# Nanobody swaps against a TIGR02301 family protein

Target, a TIGR02301 family protein from *Paradevosia shaoguanensis*: MSYPARAVDPLYQPQMERLAEIMGSLYFLEPLCKAGGVDWRAQMEGLISADEPDEDRRQRLAGAFNSGYTSFSRLYQTCTPSASEALTRLLVEAEKTARDVHSRYAE

Starting nanobody (VHH): QVQLVESGGGLVQAGGSLRLSCGASGTISSINEMGWYRQASGKQRELVASINNNGITNYADSVKGRFTISRDNAKNTVYLQMNSLKPEDTAVYYCKAFDLRRGSWEDYWGQGTQVTVSS

Predicted complex (target, then binder):
Amino acid sequence: MSYPARAVDPLYQPQMERLAEIMGSLYFLEPLCKAGGVDWRAQMEGLISADEPDEDRRQRLAGAFNSGYTSFSRLYQTCTPSASEALTRLLVEAEKTARDVHSRYAE
Amino acid sequence: QVQLVESGGGLVQAGGSLRLSCGASGTISSINEMGWYRQASGKQRELVASINNNGITNYADSVKGRFTISRDNAKNTVYLQMNSLKPEDTAVYYCKAFDLRRGSWEDYWGQGTQVTVSS
Repeated sequence: MSYPARAVDPLYQPQMERLAEIMGSLYFLEPLCKAGGVDWRAQMEGLISADEPDEDRRQRLAGAFNSGYTSFSRLYQTCTPSASEALTRLLVEAEKTARDVHSRYAE
Repeated sequence: QVQLVESGGGLVQAGGSLRLSCGASGTISSINEMGWYRQASGKQRELVASINNNGITNYADSVKGRFTISRDNAKNTVYLQMNSLKPEDTAVYYCKAFDLRRGSWEDYWGQGTQVTVSS
């Protein structure tokens, strides 16, 4: 199996990578803080399925998710007030970033 | 590159207990989360319990208070202590490891172990 040549990134690729990173961070933080409710890994899988990225872009998105997860796993061992605040802020940022991706895709 | 081996399944009376074990071998340095899933006949595979490298656990509502997941990092082994078992817990139990590698996203699954709870 050969890998295709790298195509030009869509304009929304940086926003997609940030969104993936946020989802990874939330995937760590929600169990830590017993927040629950959203399966952020399933959300990320849904995003990838809808976008249908080439292999290079998919790997960068997966890498961003993993980076978001591991960064927070190194910072927090318990749900401190700082971790709880980060969770709330990242939920807001996830919504905003998803809108930015949608706006750039519609163009 | 990661092999998972489950043990400890079997037949038990309702109200009894079992302890499942899952040993991981291979290139395990990239694994960030391990857990147990189960699949009853004719149903979808569902999460039972998970534990990450920080010791943070997650449980399905149906098993909270009855099951306990734990990990022995020295042995690269995860355990599921199942108490107060009910017939509805009857299923094949699968060990899963979630591999977080930069640029990839892979899960590893064991072959499963049968748990049967008789009334």

The site is mostly helical. The binder's CDR1 meets target Y27 and Y69, CDR2 covers target F28, P31 and L32, and CDR3 lies across a hydrophobic patch of target M44, I48, A62 and F65, bordered by R41, E45 and N66. Numbering is sequential along each chain and follows no antibody scheme.

All structures and outcomes here are computed, and none is measured. Each candidate is made from, and compared with, the best design so far, called the working design.

## 1. I56W

I56W is predicted to bind far worse. Binder I56 rests against target F28, P31 and L32, whereas the tryptophan variant cannot be placed reliably. The indole is probably too bulky for this hydrophobic spot.

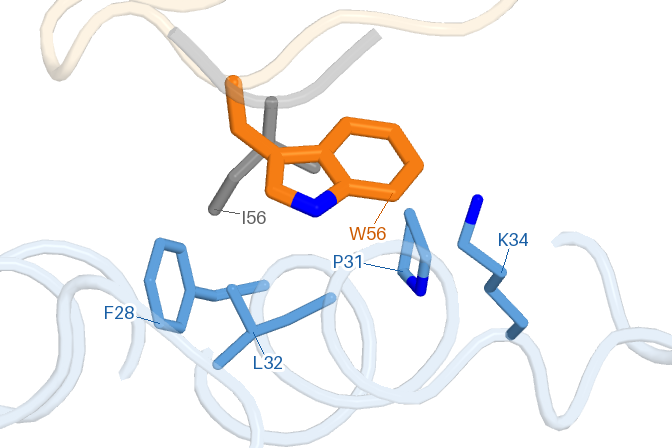
I56W beside target F28, P31, L32 and K34, with the old side chain gray, the new one orange and target residues blue. Dashes in these pictures mark polar contacts in a single prediction; some don't hold up in repeat predictions, and the text doesn't count them.

## 2. G103A

G103A is predicted to be harmless but brings no gain, so it is not kept. Binder G103 only grazes target Q59 and G63. Alanine leans on Q59 and makes a backbone hydrogen bond to target R58, contacts that apparently add little.

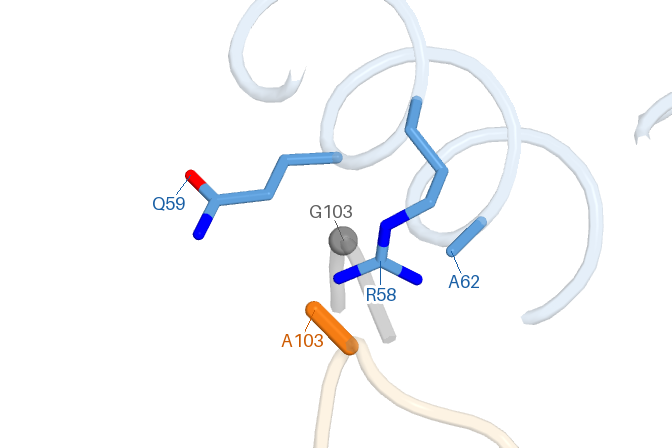
G103A with target R58, Q59 and A62, the old binder superimposed on the new pose.

## 3. N52I

With N52I, computed binding goes down sharply. Binder N52 hydrogen-bonds to target Y69, and with isoleucine no convincing complex emerges. A branched, nonpolar side chain may fit poorly where a small amide sat.

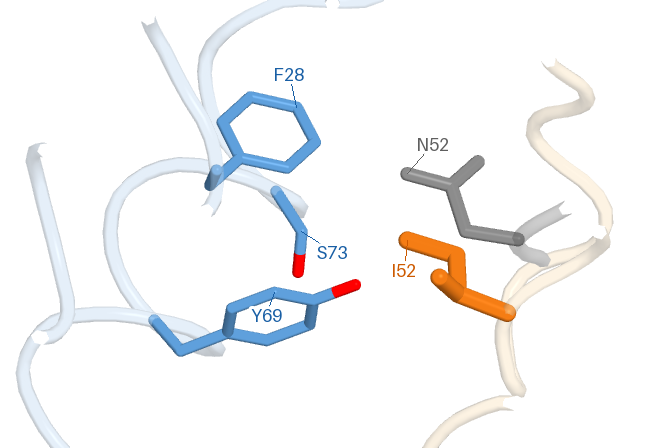
N52I near target F28, Y69 and S73.

## 4. R102L/W105E

The pair R102L/W105E is predicted to be highly damaging. Binder R102 only brushes target N66 and S67, but W105 nestles among target R41, M44, E45, I48, A62 and F65. The variant has no dependable placement. Putting a carboxylate into that largely hydrophobic patch is the likelier cause, though the swaps are not separated.

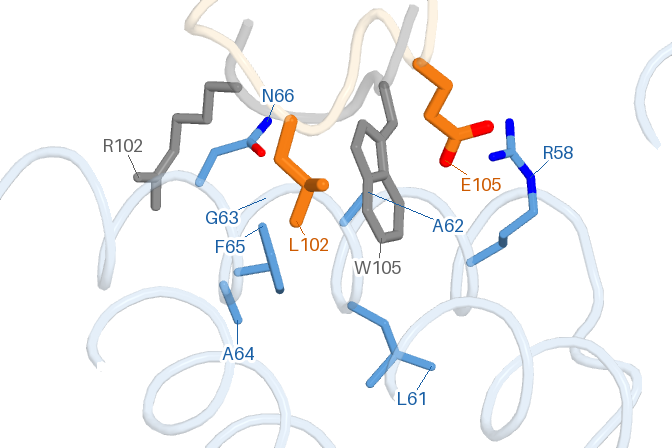
R102L/W105E overlaid on the earlier design's pose, with target R58, L61, A62, G63, A64, F65 and N66.

## 5. N32I

N32I is predicted to bind better and becomes the working design. Both side chains lie against target Y69, but isoleucine plausibly offers the ring a better nonpolar surface. The gain comes even though binder N52 loses its hydrogen bond to Y69.

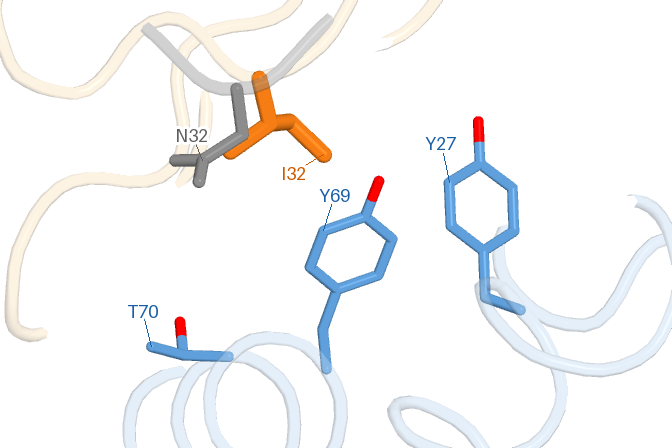
N32I with target Y27, Y69 and T70.

## 6. N52Q

Computed binding drops steeply with N52Q. Binder N52 now only skims target F28 and Y69. Glutamine restores the hydrogen bond to Y69, but binder N54 loses contact with F28. The extra methylene may displace CDR2, costing more than the bond returns.

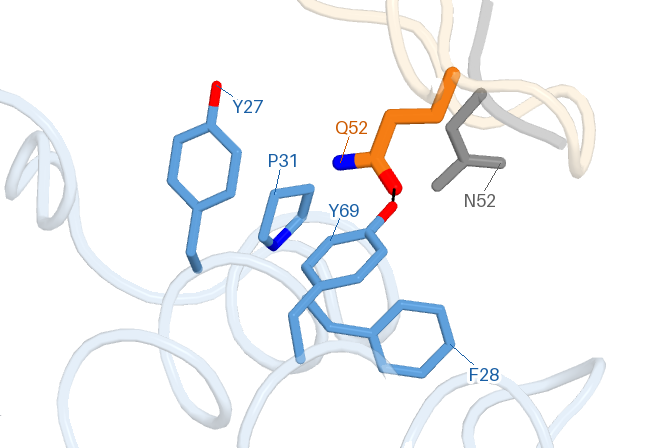
N52Q among target Y27, F28, P31 and Y69.

## 7. W105K

W105K is predicted to be very harmful. Binder W105 covers target M44, E45, I48, A62 and F65 and hydrogen-bonds to E45. Lysine gives this up and ends near target R58, another positive charge, while binder L100 loses target F65. Lost packing and repulsion probably both contribute.

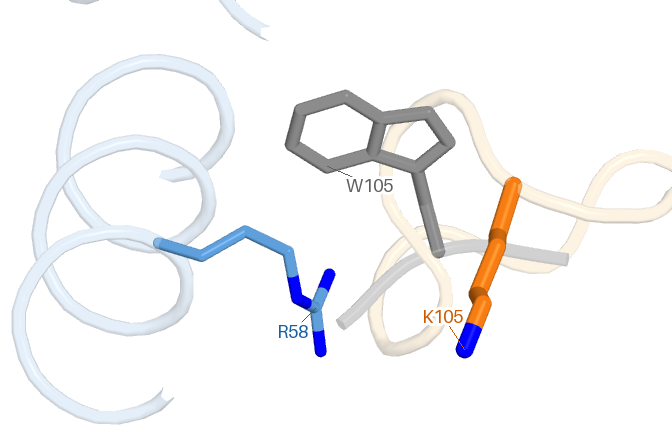
W105K and target R58, with the old binder superimposed on the new pose.

## 8. N54Q

The N54Q candidate is predicted to bind much worse. Asparagine and glutamine both touch target F28 and hydrogen-bond to the backbone of target S73, so the contacts do not explain the loss. The longer chain may be harder to accommodate.

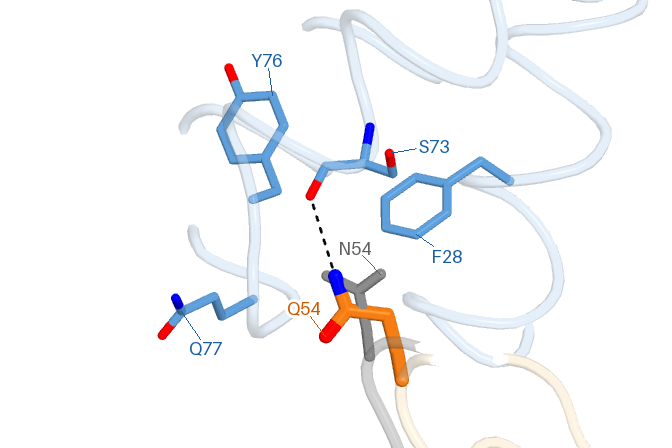
N54Q beside target F28, S73, Y76 and Q77.

## 9. I56T/S104G

For I56T/S104G, computed binding goes down. Threonine keeps target P31 but loses F28 and L32. Binder S104 only grazes target A62 and N66, while glycine makes a backbone hydrogen bond to N66. Binder L100 also loses target F65. Reduced hydrophobic contact is a plausible cause, but neither swap is tested alone.

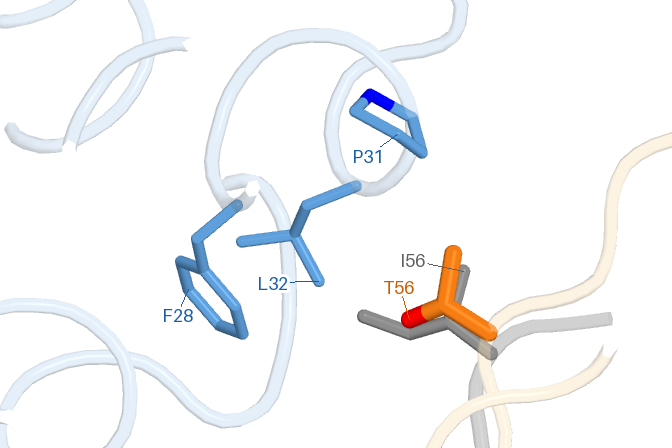
I56T with target F28, P31 and L32.

## 10. I32Y/T57D

Together, I32Y/T57D are predicted to be harmful. Tyrosine reaches target T70 as well as Y69, and binder N52 regains its bond to Y69. Binder position 57 stays at the fringe of target K34, forming no salt bridge. These contacts do not account for the decline or show which swap causes it.

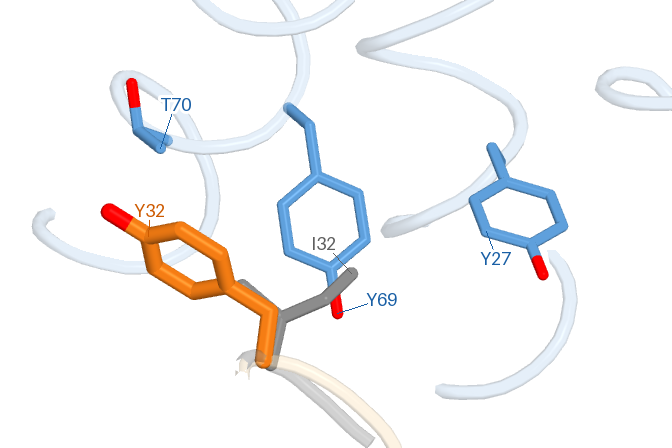
I32Y near target Y27, Y69 and T70.

## 11. N52L

N52L is predicted to be severely damaging. Although binder N52 has only faint contact with target F28 and Y69, leucine leaves the complex without a reliable arrangement. As with isoleucine, this suggests that the small polar residue matters, perhaps for the shape of CDR2.

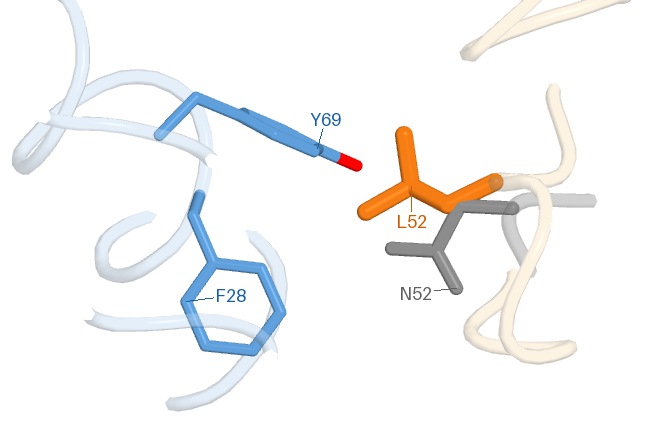
N52L beside target F28 and Y69.

## 12. D99E/W105F

With D99E/W105F, computed binding goes up, and both swaps enter the working design. Binder position 99 has no lasting target contact before or after. F105 keeps target M44, I48 and A62 and adds R41, but gives up F65 and E45, including the hydrogen bond. Binder E33 and F98 gain packing against target Y27 and F65 respectively, while binder D107 nears the like-charged target E45. This candidate alone cannot assign the credit.

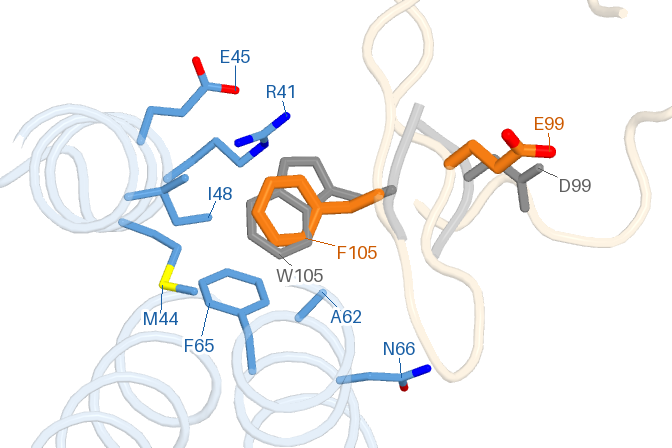
D99E/W105F with target R41, M44, E45, I48, A62, F65 and N66.

## 13. F105R

F105R is predicted to bind far worse. Arginine forms a salt bridge with target E45, but lies against the positive R41 and abandons M44, I48 and A62. Binder F98 and L100 both lose target F65. A salt bridge seems a poor substitute for a ring on this patch.

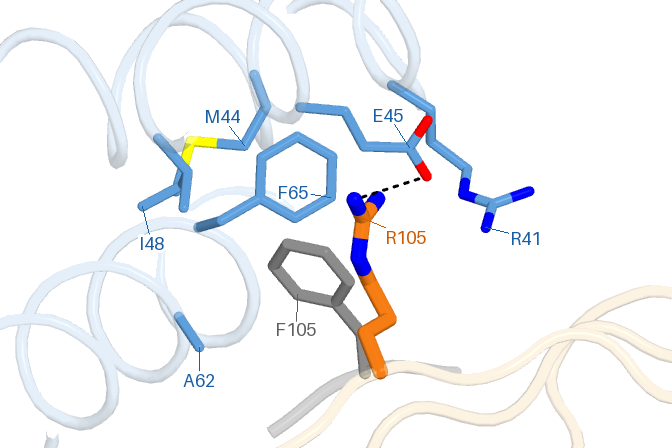
F105R among target R41, M44, E45, I48, A62 and F65.

## 14. N52T/N58T

Computed binding falls a long way with N52T/N58T. Binder T52 keeps only a glancing contact with target Y69, and position 58 remains marginal to target P31. Binder N54 loses target F28, as it does with N52Q, which points to position 52 without clearing N58T.

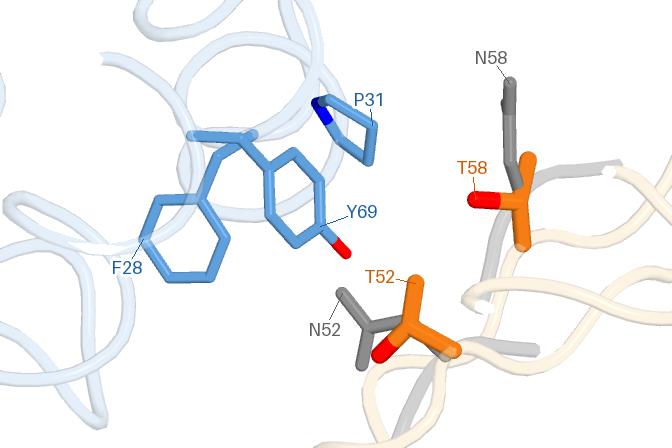
N52T/N58T near target F28, P31 and Y69.

## 15. F105W

The reversal F105W is predicted to be advantageous and is carried forward. Tryptophan holds target M44, I48 and A62, trades R41 for F65 and hydrogen-bonds to N66. Binder F98 and L100 release F65, and binder D107 is no longer close to target E45. The larger ring and its NH donor probably suit this patch better.

The working design now differs from candidate 5 only by D99E, so that swap appears helpful, although no direct contact explains why.

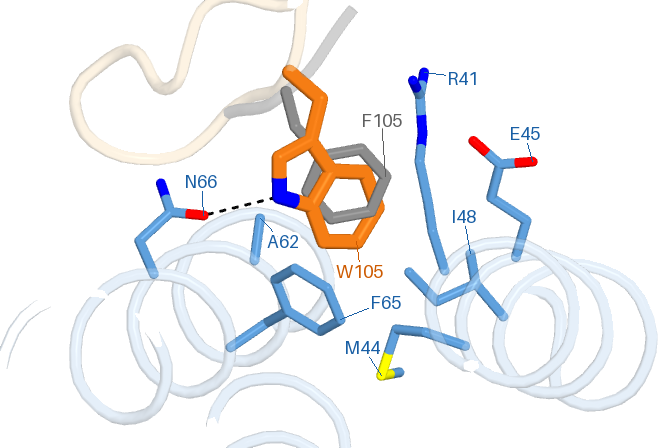
F105W with target R41, M44, E45, I48, A62, F65 and N66.

## 16. L100Y

L100Y is predicted to be strongly damaging. Binder L100 sits against target N66 and Y69, whereas tyrosine leaves Y69 and lies along A62, G63 and N66. Binder W105 and the R101 backbone lose their hydrogen bonds to N66, and binder D107 approaches target E45. Binder N52 regains its bond to Y69, but the larger ring seems to unsettle CDR3.

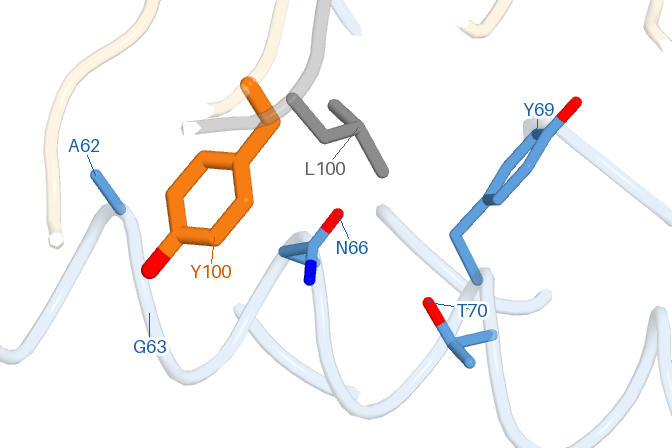
L100Y beside target A62, G63, N66, Y69 and T70.

## 17. I32M

I32M sends computed binding far down. Methionine still touches target Y69, and binder D107 moves near the like-charged target E45. The contacts explain little of so large a loss, though compact isoleucine may support the ring better than a flexible chain does.

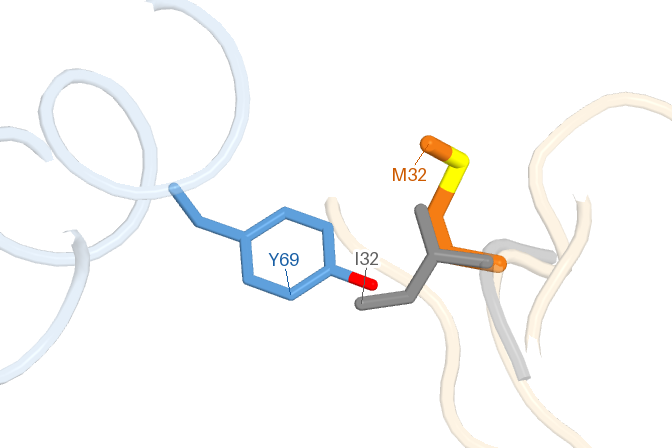
I32M next to target Y69.

## 18. N54V

N54V is predicted to be tolerated, with no real change, and is not adopted. Valine keeps target F28 and adds Q77 but loses the hydrogen bonds to the S73 and Y76 backbone. Binder N53 gains a bond to target Y69, while binder E33 and I56 lose packing against target Y27 and F28 respectively. Gains and losses appear to cancel.

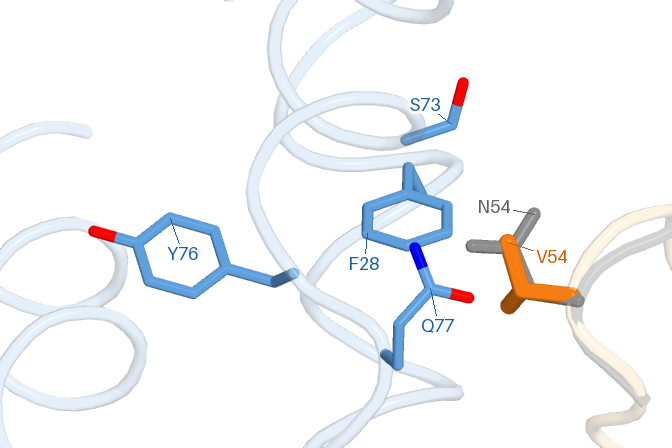
N54V with target F28, S73, Y76 and Q77.

## 19. F98Y/G103D

The F98Y/G103D candidate is predicted to bind much worse. Binder Y98 retains target Y27 and R41, and D103 settles against target Q59, which glycine only skims. Binder W105 gains target R41 but loses its bond to N66, and binder E33 loses packing against Y27. Either swap could cause these shifts.

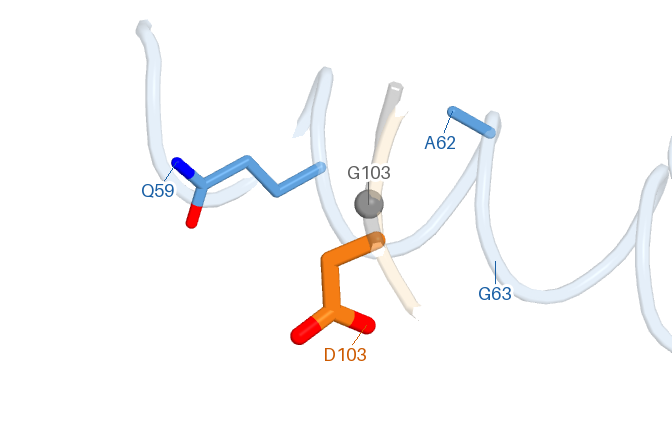
G103D near target Q59, A62 and G63.

## The resulting design

The best overall is candidate 15, which carries N32I/D99E and is predicted to bind far better than the start, with a confidently modelled interface.

Final sequence: QVQLVESGGGLVQAGGSLRLSCGASGTISSIIEMGWYRQASGKQRELVASINNNGITNYADSVKGRFTISRDNAKNTVYLQMNSLKPEDTAVYYCKAFELRRGSWEDYWGQGTQVTVSS

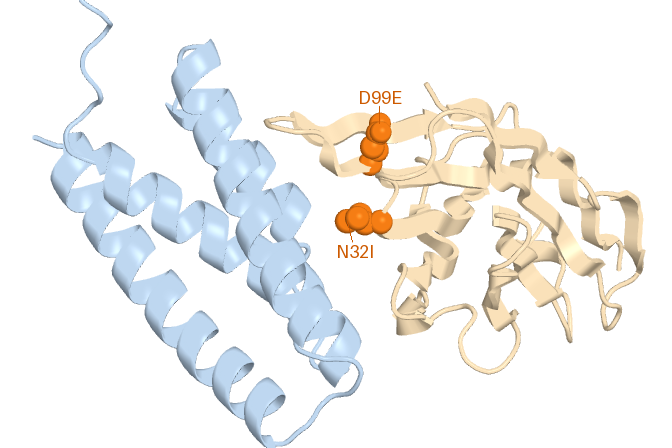
The whole final complex, with the target pale blue, the binder pale orange and the changed side chains, I32 and E99, as orange spheres.

## What this target wants

In the binder's CDR3, the predictions favor an aromatic residue at 105, preferably tryptophan, over target M44, I48, A62 and F65. Leucine suits 100, where it leaves W105 and the R101 backbone bonded to target N66. Glutamate is preferred to aspartate at 99, apparently indirectly. Binder F98 contacts target Y27 and R41, binder E33 bonds to Y27, and binder D107 forms a salt bridge with R41, though no swap isolates their contributions.

In CDR1 and CDR2, the predictions favor isoleucine at 32, against target Y69, and at 56, against target F28, P31 and L32. Position 52 is best left as asparagine, while 54 takes a short side chain, either asparagine or valine.

They argue against charge at 105, large rings at 56 or 100, methionine at 32 and glutamine at 52 or 54. An added hydrogen bond or salt bridge seldom improves computed binding here if it costs hydrophobic fit.